# Refining an antibody Fv against UPF0125 protein RICGR_0110

Target, RICGR_0110 from Gammaproteobacteria: MPFFQVDVVFADRSGEKIISILVPPNTCILAAIKLSGILLHFPQIHFKKNKVGIFGKLCTLDTPINAGDRIEIYQPLLIDPKKIRVNRAQKQKTSPYR

Starting antibody: VH: QVQLQESGPGLVKPSETLSLTCTVSGFDSDNVHIHWVRQAPGKGLEWLGVIDYLEVRKYNTPFTSRLTISVDTSKNQFSLKLSSVTAADTAVYYCARQERQSLEHWGQGTLVTVSS VL: EIVLTQSPDFQSVTPKEKVTITCRASQSVKNDLHWYQQKPDQSPKLLIKHATTLHSGIPSRFSGSGSGTDFTLTINSLEAEDAATYYCQQSDTIQWTFGQGTKLEIK

Predicted starting complex, target first:
């Protein structure tokens, strides 16, 4: 099976860092993050604090990855996602002609 | 306070392996990044590589075939091994702890001489 | 590999003078450029981080400027204790590099 390309991304106050790497088949998120070297660049990353995901969707570190995936390391959550979803639903329901 | 101390033999014979230990004292609650830097007599600083507690590593490209950097987390000890040494490897060897993207804490350095 | 070239290699200076040391990178390192001072028989000491930020405990006569490829370390009103070798270092890539050094001596 051929190696495939993925991107590993982290952003802090100074900007966004994107690292493209080639990985073998059956690579998981954690292995890709370690291979990218992004942890060496940002010593503040700690997986107890920073969640990870692919294209904005939260994943576990052992999640398998696919060609073209954008692996994202997120800042710690500061906003309750439940409240954000409720507010969007309330705006959609305010139409008087449905 | 974080302190770093290099140790190892002062003299190594050509073609043998140079082995150094960096002992880090002071509690660090999170991931620790230790760099190795050397300085030949009368010369500038040369970055050798970096390792963290997860054993993520990067070596300076000319050294990838000869250099091994490792960690023993139970002892807070970081190690450097450089194989097949020559007189060109005679230098003061430093370990240093990274804070963000710079080296704020340095060991005192240890001179290693490669000589017959 | 990013090469950092410092100028000058050596400078003999008089106390109270303004001293300027430059560092040129072979490609942009953004603001990920740091300056160190090393006195004889001592370990390097961090002076400036991220091109312009003075490290804690460093005298205000030291300052840094620049971004991208061209960086400057300035010592306003040189003191005798500033006789040392100065190094720039980039951290924009995972493979770090140092400049070759600039040695300052006091006349």

Antibody residues carry the prefix H: (heavy) or L: (light), target residues carry none, and numbering is sequential along each chain. The site centers on a helical stretch containing K34, L39, L40 and H41, with L40 surrounded by antibody side chains. G37 and P43 in loops and K17 on a strand complete it. All structures and outcomes here are computed predictions, and none comes from an experiment.

## 1. L:I94->S

In CDR-L3, L:I94 rests against G37 and L40. With serine there, the modelled interface deteriorates, and the starting design remains the template, the design on which the next replacement is made. No reliable pose emerges, but a small polar side chain probably covers L40 poorly.

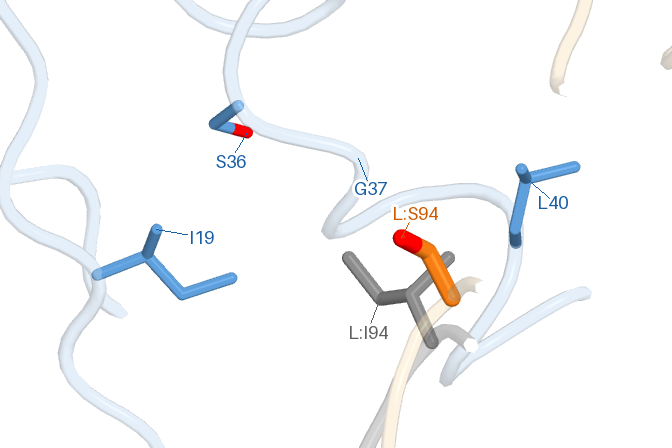
L:I94->S near I19, S36, G37 and L40, with the old side chain gray, the new one orange and target residues blue. In every panel, a dashed line is a polar contact in that particular model; the text follows the consensus of the predictions, so the two can differ.

## 2. L:S91->R

L:S91, also in CDR-L3, only grazes H41. Arginine is predicted to weaken binding. The variant cannot be placed with confidence, though a long, charged side chain may simply lack room here.

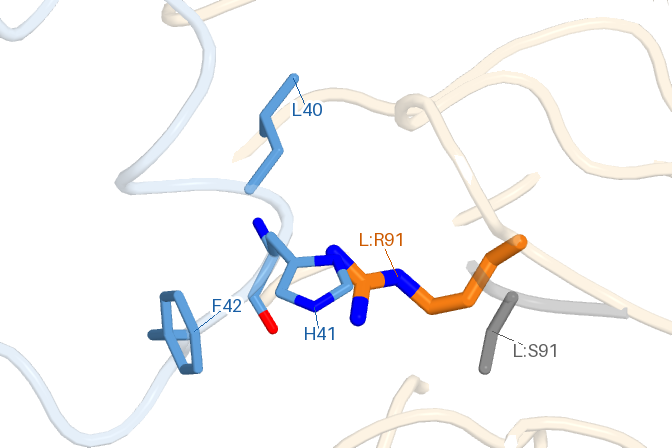
L:S91->R laid onto the template's pose, near L40, H41 and F42.

## 3. H:D30->E

This replacement lengthens a CDR-H1 acid that brushes H46. The modelled interaction is about as strong as before, so the template keeps aspartate. Glutamate forms a salt bridge with K48, a gain perhaps offset by the cost of ordering a more flexible side chain.

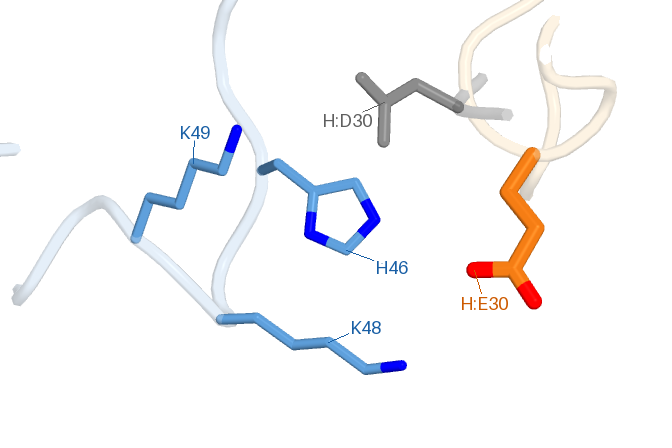
H:D30->E beside H46, K48 and K49.

## 4. H:H33->N

H:H33 in CDR-H1 hydrogen-bonds to the L39 backbone and lies against L40 and P43. The modelled interface improves greatly, and this variant becomes the template.

Asparagine bonds to the backbones of both L39 and L40 while still touching P43. In CDR-H2, H:D52 and H:Y53 now reach L39 and H:L54 reaches K34, although L:I94 loses G37. The compact amide probably suits the exposed backbone and lets the neighboring loop settle closer.

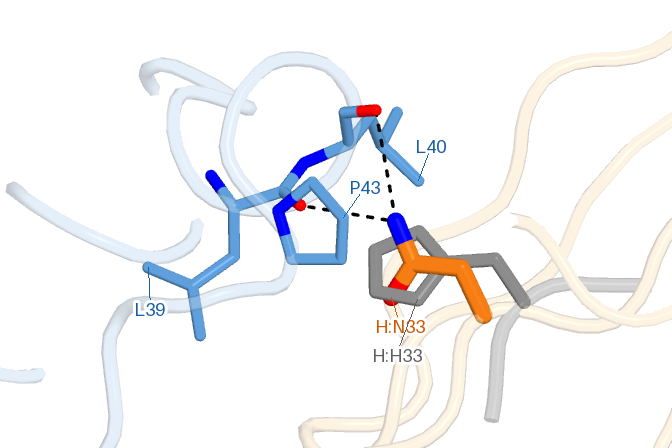
H:H33->N with L39, L40 and P43.

## 5. H:Y53->V

The CDR-H2 tyrosine leans on L39. Valine leaves predicted binding essentially unchanged and is not adopted. It makes no lasting target contact, and H:N31 loses its bond to the P43 backbone. The contacts do not explain why these losses cost so little.

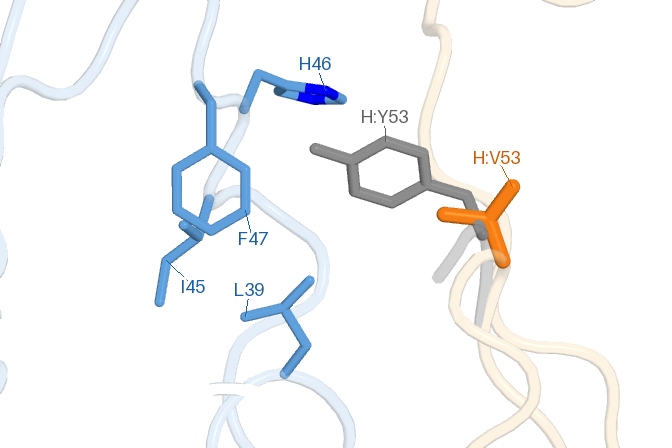
H:Y53->V near L39, I45, H46 and F47.

## 6. H:D30->A

In the current template, H:D30 hydrogen-bonds to H46 and forms a salt bridge with K48. The modelled interaction gets weaker with alanine. It holds no steady contact, and H:D52 slips off L39. Since glutamate is tolerated, the negative charge is likely what matters.

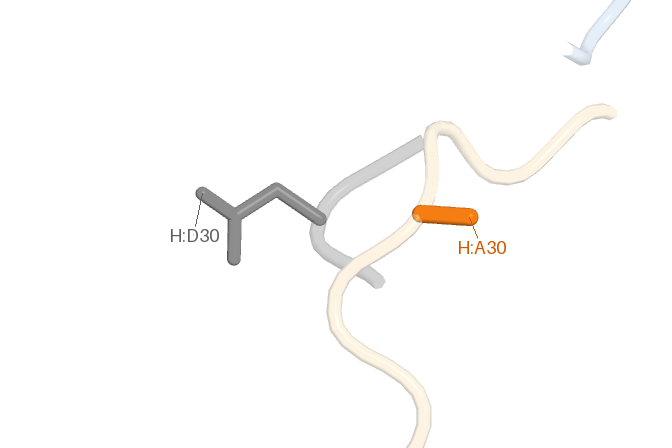
H:D30->A, with the template laid onto the variant's pose.

## 7. H:N31->R

H:N31 in CDR-H1 bonds to the backbones of P43 and I45 and touches H46. This replacement is predicted to weaken binding. Arginine still touches H46 but gives up both bonds and brings positive charge near K49, both plausible penalties. Elsewhere, H:Y53 gains a bond to the I45 backbone, while H:Q101 loses one to the H41 backbone.

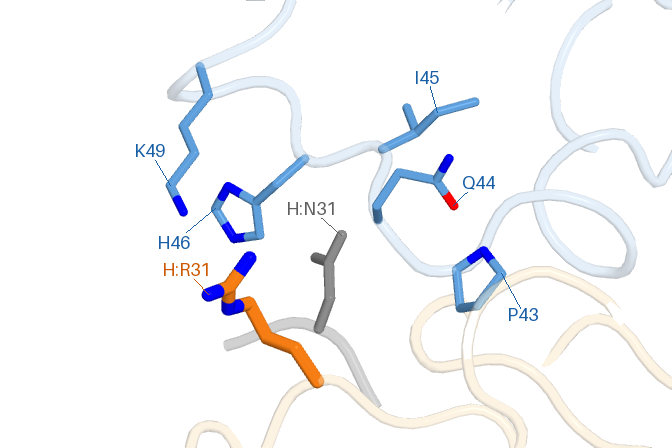
H:N31->R beside P43, Q44, I45, H46 and K49.

## 8. L:D32->Y

L:D32 in CDR-L1 has no consistent contact with the target. With tyrosine, the modelled interaction gets stronger, and the replacement joins H:N33 in the template.

The ring lies against S14, K17 and H41, apparently spanning a gap that aspartate leaves open. New hydrogen bonds link H:N31 to the Q44 backbone and H:Q101 to S14. These gains seem to outweigh a new approach between the positive charges of L:K30 and K17.

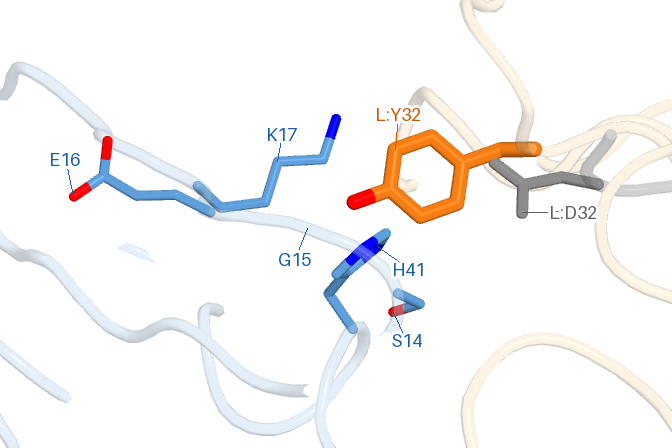
L:D32->Y with S14, G15, E16, K17 and H41.

## 9. H:D30->G

Glycine removes the side chain that pairs with K48. The modelled interface deteriorates sharply. The position loses steady target contact, and the bond from H:N31 to Q44 disappears. As with alanine, the missing charge is a likely cause, and glycine may also loosen the loop.

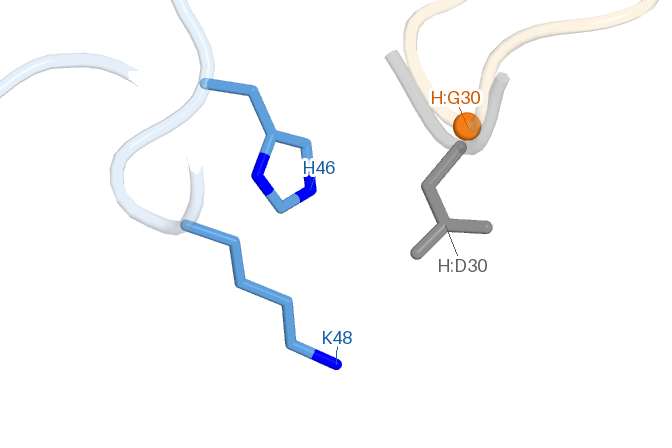
H:D30->G near H46 and K48.

## 10. H:K58->D

This trial reverses the charge of a CDR-H2 residue that just skims L40. Predicted binding weakens greatly. Aspartate skims L40 too, but H:D52 and H:Y53 lose L39, and H:N31 loses its Q44 bond. The effect looks indirect, possibly through altered charge balance in an already acidic loop.

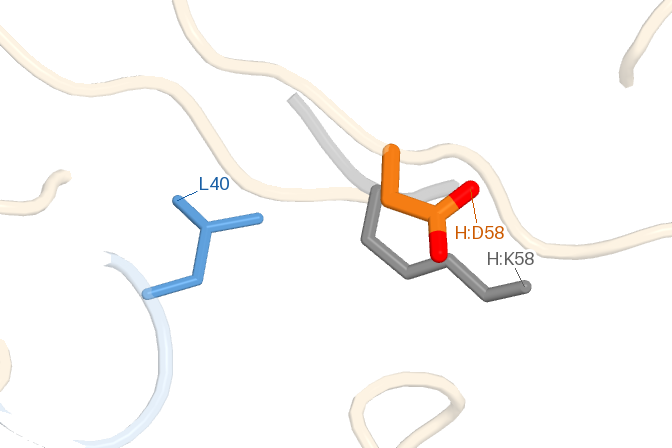
H:K58->D beside L40.

## 11. H:R100->S

H:R100 in CDR-H3 sits close to R13, another positive charge. With serine, the modelled interaction gets much weaker. The new residue only brushes H41 and P43, the bonds from H:N31 to Q44 and H:Q101 to S14 vanish, and L:Y32 leaves K17. Arginine may support the surrounding loops in a way that outweighs any repulsion.

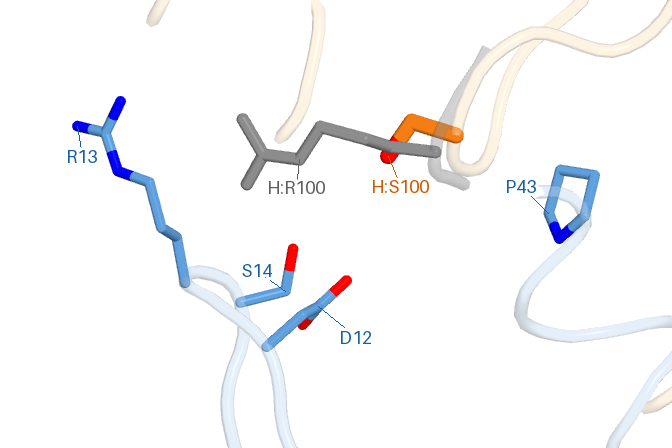
H:R100->S near D12, R13, S14 and P43.

## 12. L:S91->V

L:S91 now hydrogen-bonds to H41 through its own backbone. Valine makes the modelled interface deteriorate markedly. That bond gives way to a glancing contact, H:Y53 loses H46 and its bond to the F47 backbone, and H:N31 loses Q44. Together with the arginine result, this suggests a position that needs a small residue.

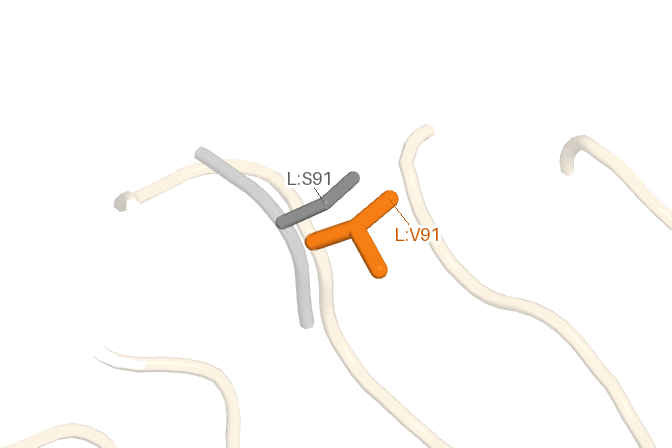
A close view of L:S91->V.

## 13. H:N31->P

In this template, H:N31 bonds to the backbones of P43, Q44 and I45 and touches H46. Proline is predicted to weaken binding severely. Only the H46 contact survives, and L:Y32 loses K17. Like arginine, proline fails to reproduce the amide's bonds, which probably anchor this target loop.

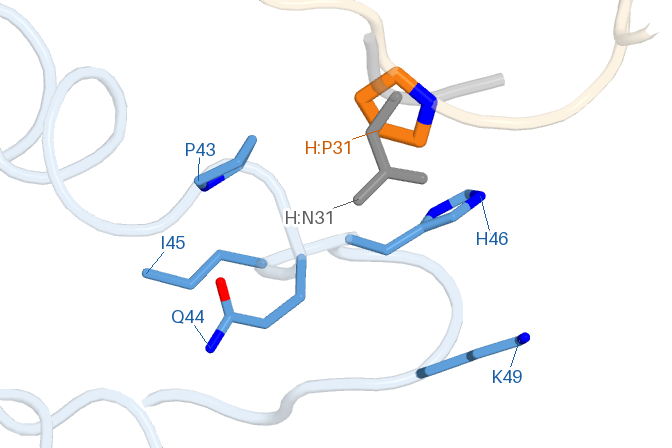
H:N31->P with P43, Q44, I45, H46 and K49.

## 14. H:N33->H

The starting histidine returns in place of the asparagine that bonds to the L39 and L40 backbones and touches P43. The modelled interaction becomes far weaker. Histidine touches L40 and P43 but bonds only to L39. H:D52 and H:Y53 lose L39 and H:N31 loses Q44, although H:Q101 gains a bond to H41. This mirrors trial 4 and supports the value of a compact group making both bonds.

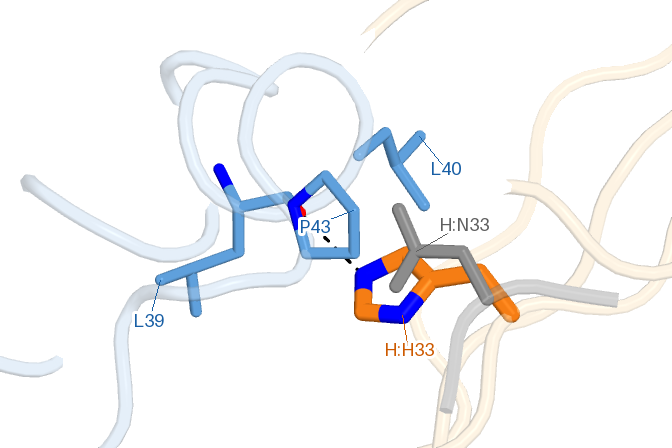
H:N33->H beside L39, L40 and P43.

## 15. H:N33->F

Phenylalanine puts a nonpolar ring where the amide meets the L39 and L40 backbones. A large weakening of binding is predicted, and no dependable pose is found. The ring cannot make those hydrogen bonds and may also be too bulky.

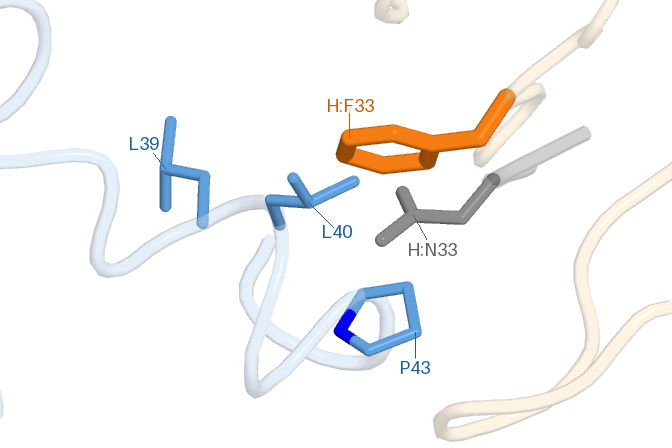
H:N33->F near L39, L40 and P43.

## 16. H:N33->L

Leucine replaces the same backbone-bonding amide with a hydrocarbon of similar shape. The modelled interface deteriorates greatly. The pose is again uncertain, but the result suggests that shape alone is insufficient without the polar groups.

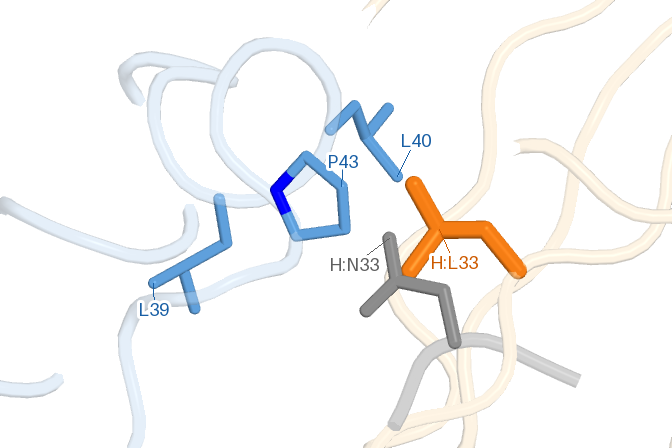
H:N33->L with L39, L40 and P43.

## The final design and what the target wants

The best design carries H:H33->N and L:D32->Y: VH: QVQLQESGPGLVKPSETLSLTCTVSGFDSDNVNIHWVRQAPGKGLEWLGVIDYLEVRKYNTPFTSRLTISVDTSKNQFSLKLSSVTAADTAVYYCARQERQSLEHWGQGTLVTVSS VL: EIVLTQSPDFQSVTPKEKVTITCRASQSVKNYLHWYQQKPDQSPKLLIKHATTLHSGIPSRFSGSGSGTDFTLTINSLEAEDAATYYCQQSDTIQWTFGQGTKLEIK

It is predicted to bind far more strongly than the starting antibody, with moderate confidence in the modelled interface.

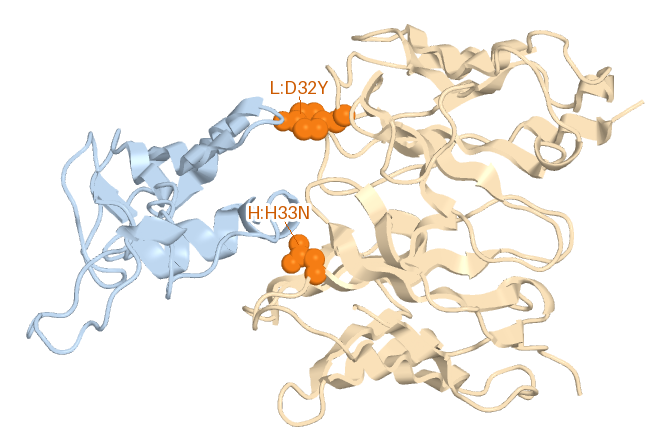
The final complex, with the target pale blue, the antibody pale orange and the changed side chains as orange spheres.

The predictions favor compact amides facing the target's backbone: H:N33 for L39 and L40, and H:N31 for P43 through I45. They also favor an acid at H:30 near K48, tyrosine at L:32 against S14, K17 and H41, a small serine at L:91, and a hydrophobic side chain at L:94 that joins CDR-H2 around L40. H:53 tolerates valine as well as tyrosine.

They disfavor rings or nonpolar residues at H:33, arginine or proline at H:31, and added bulk at L:91. They also argue for keeping H:K58 and H:R100, whose direct contacts look marginal or unfavorable, yet whose tested replacements greatly weaken predicted binding.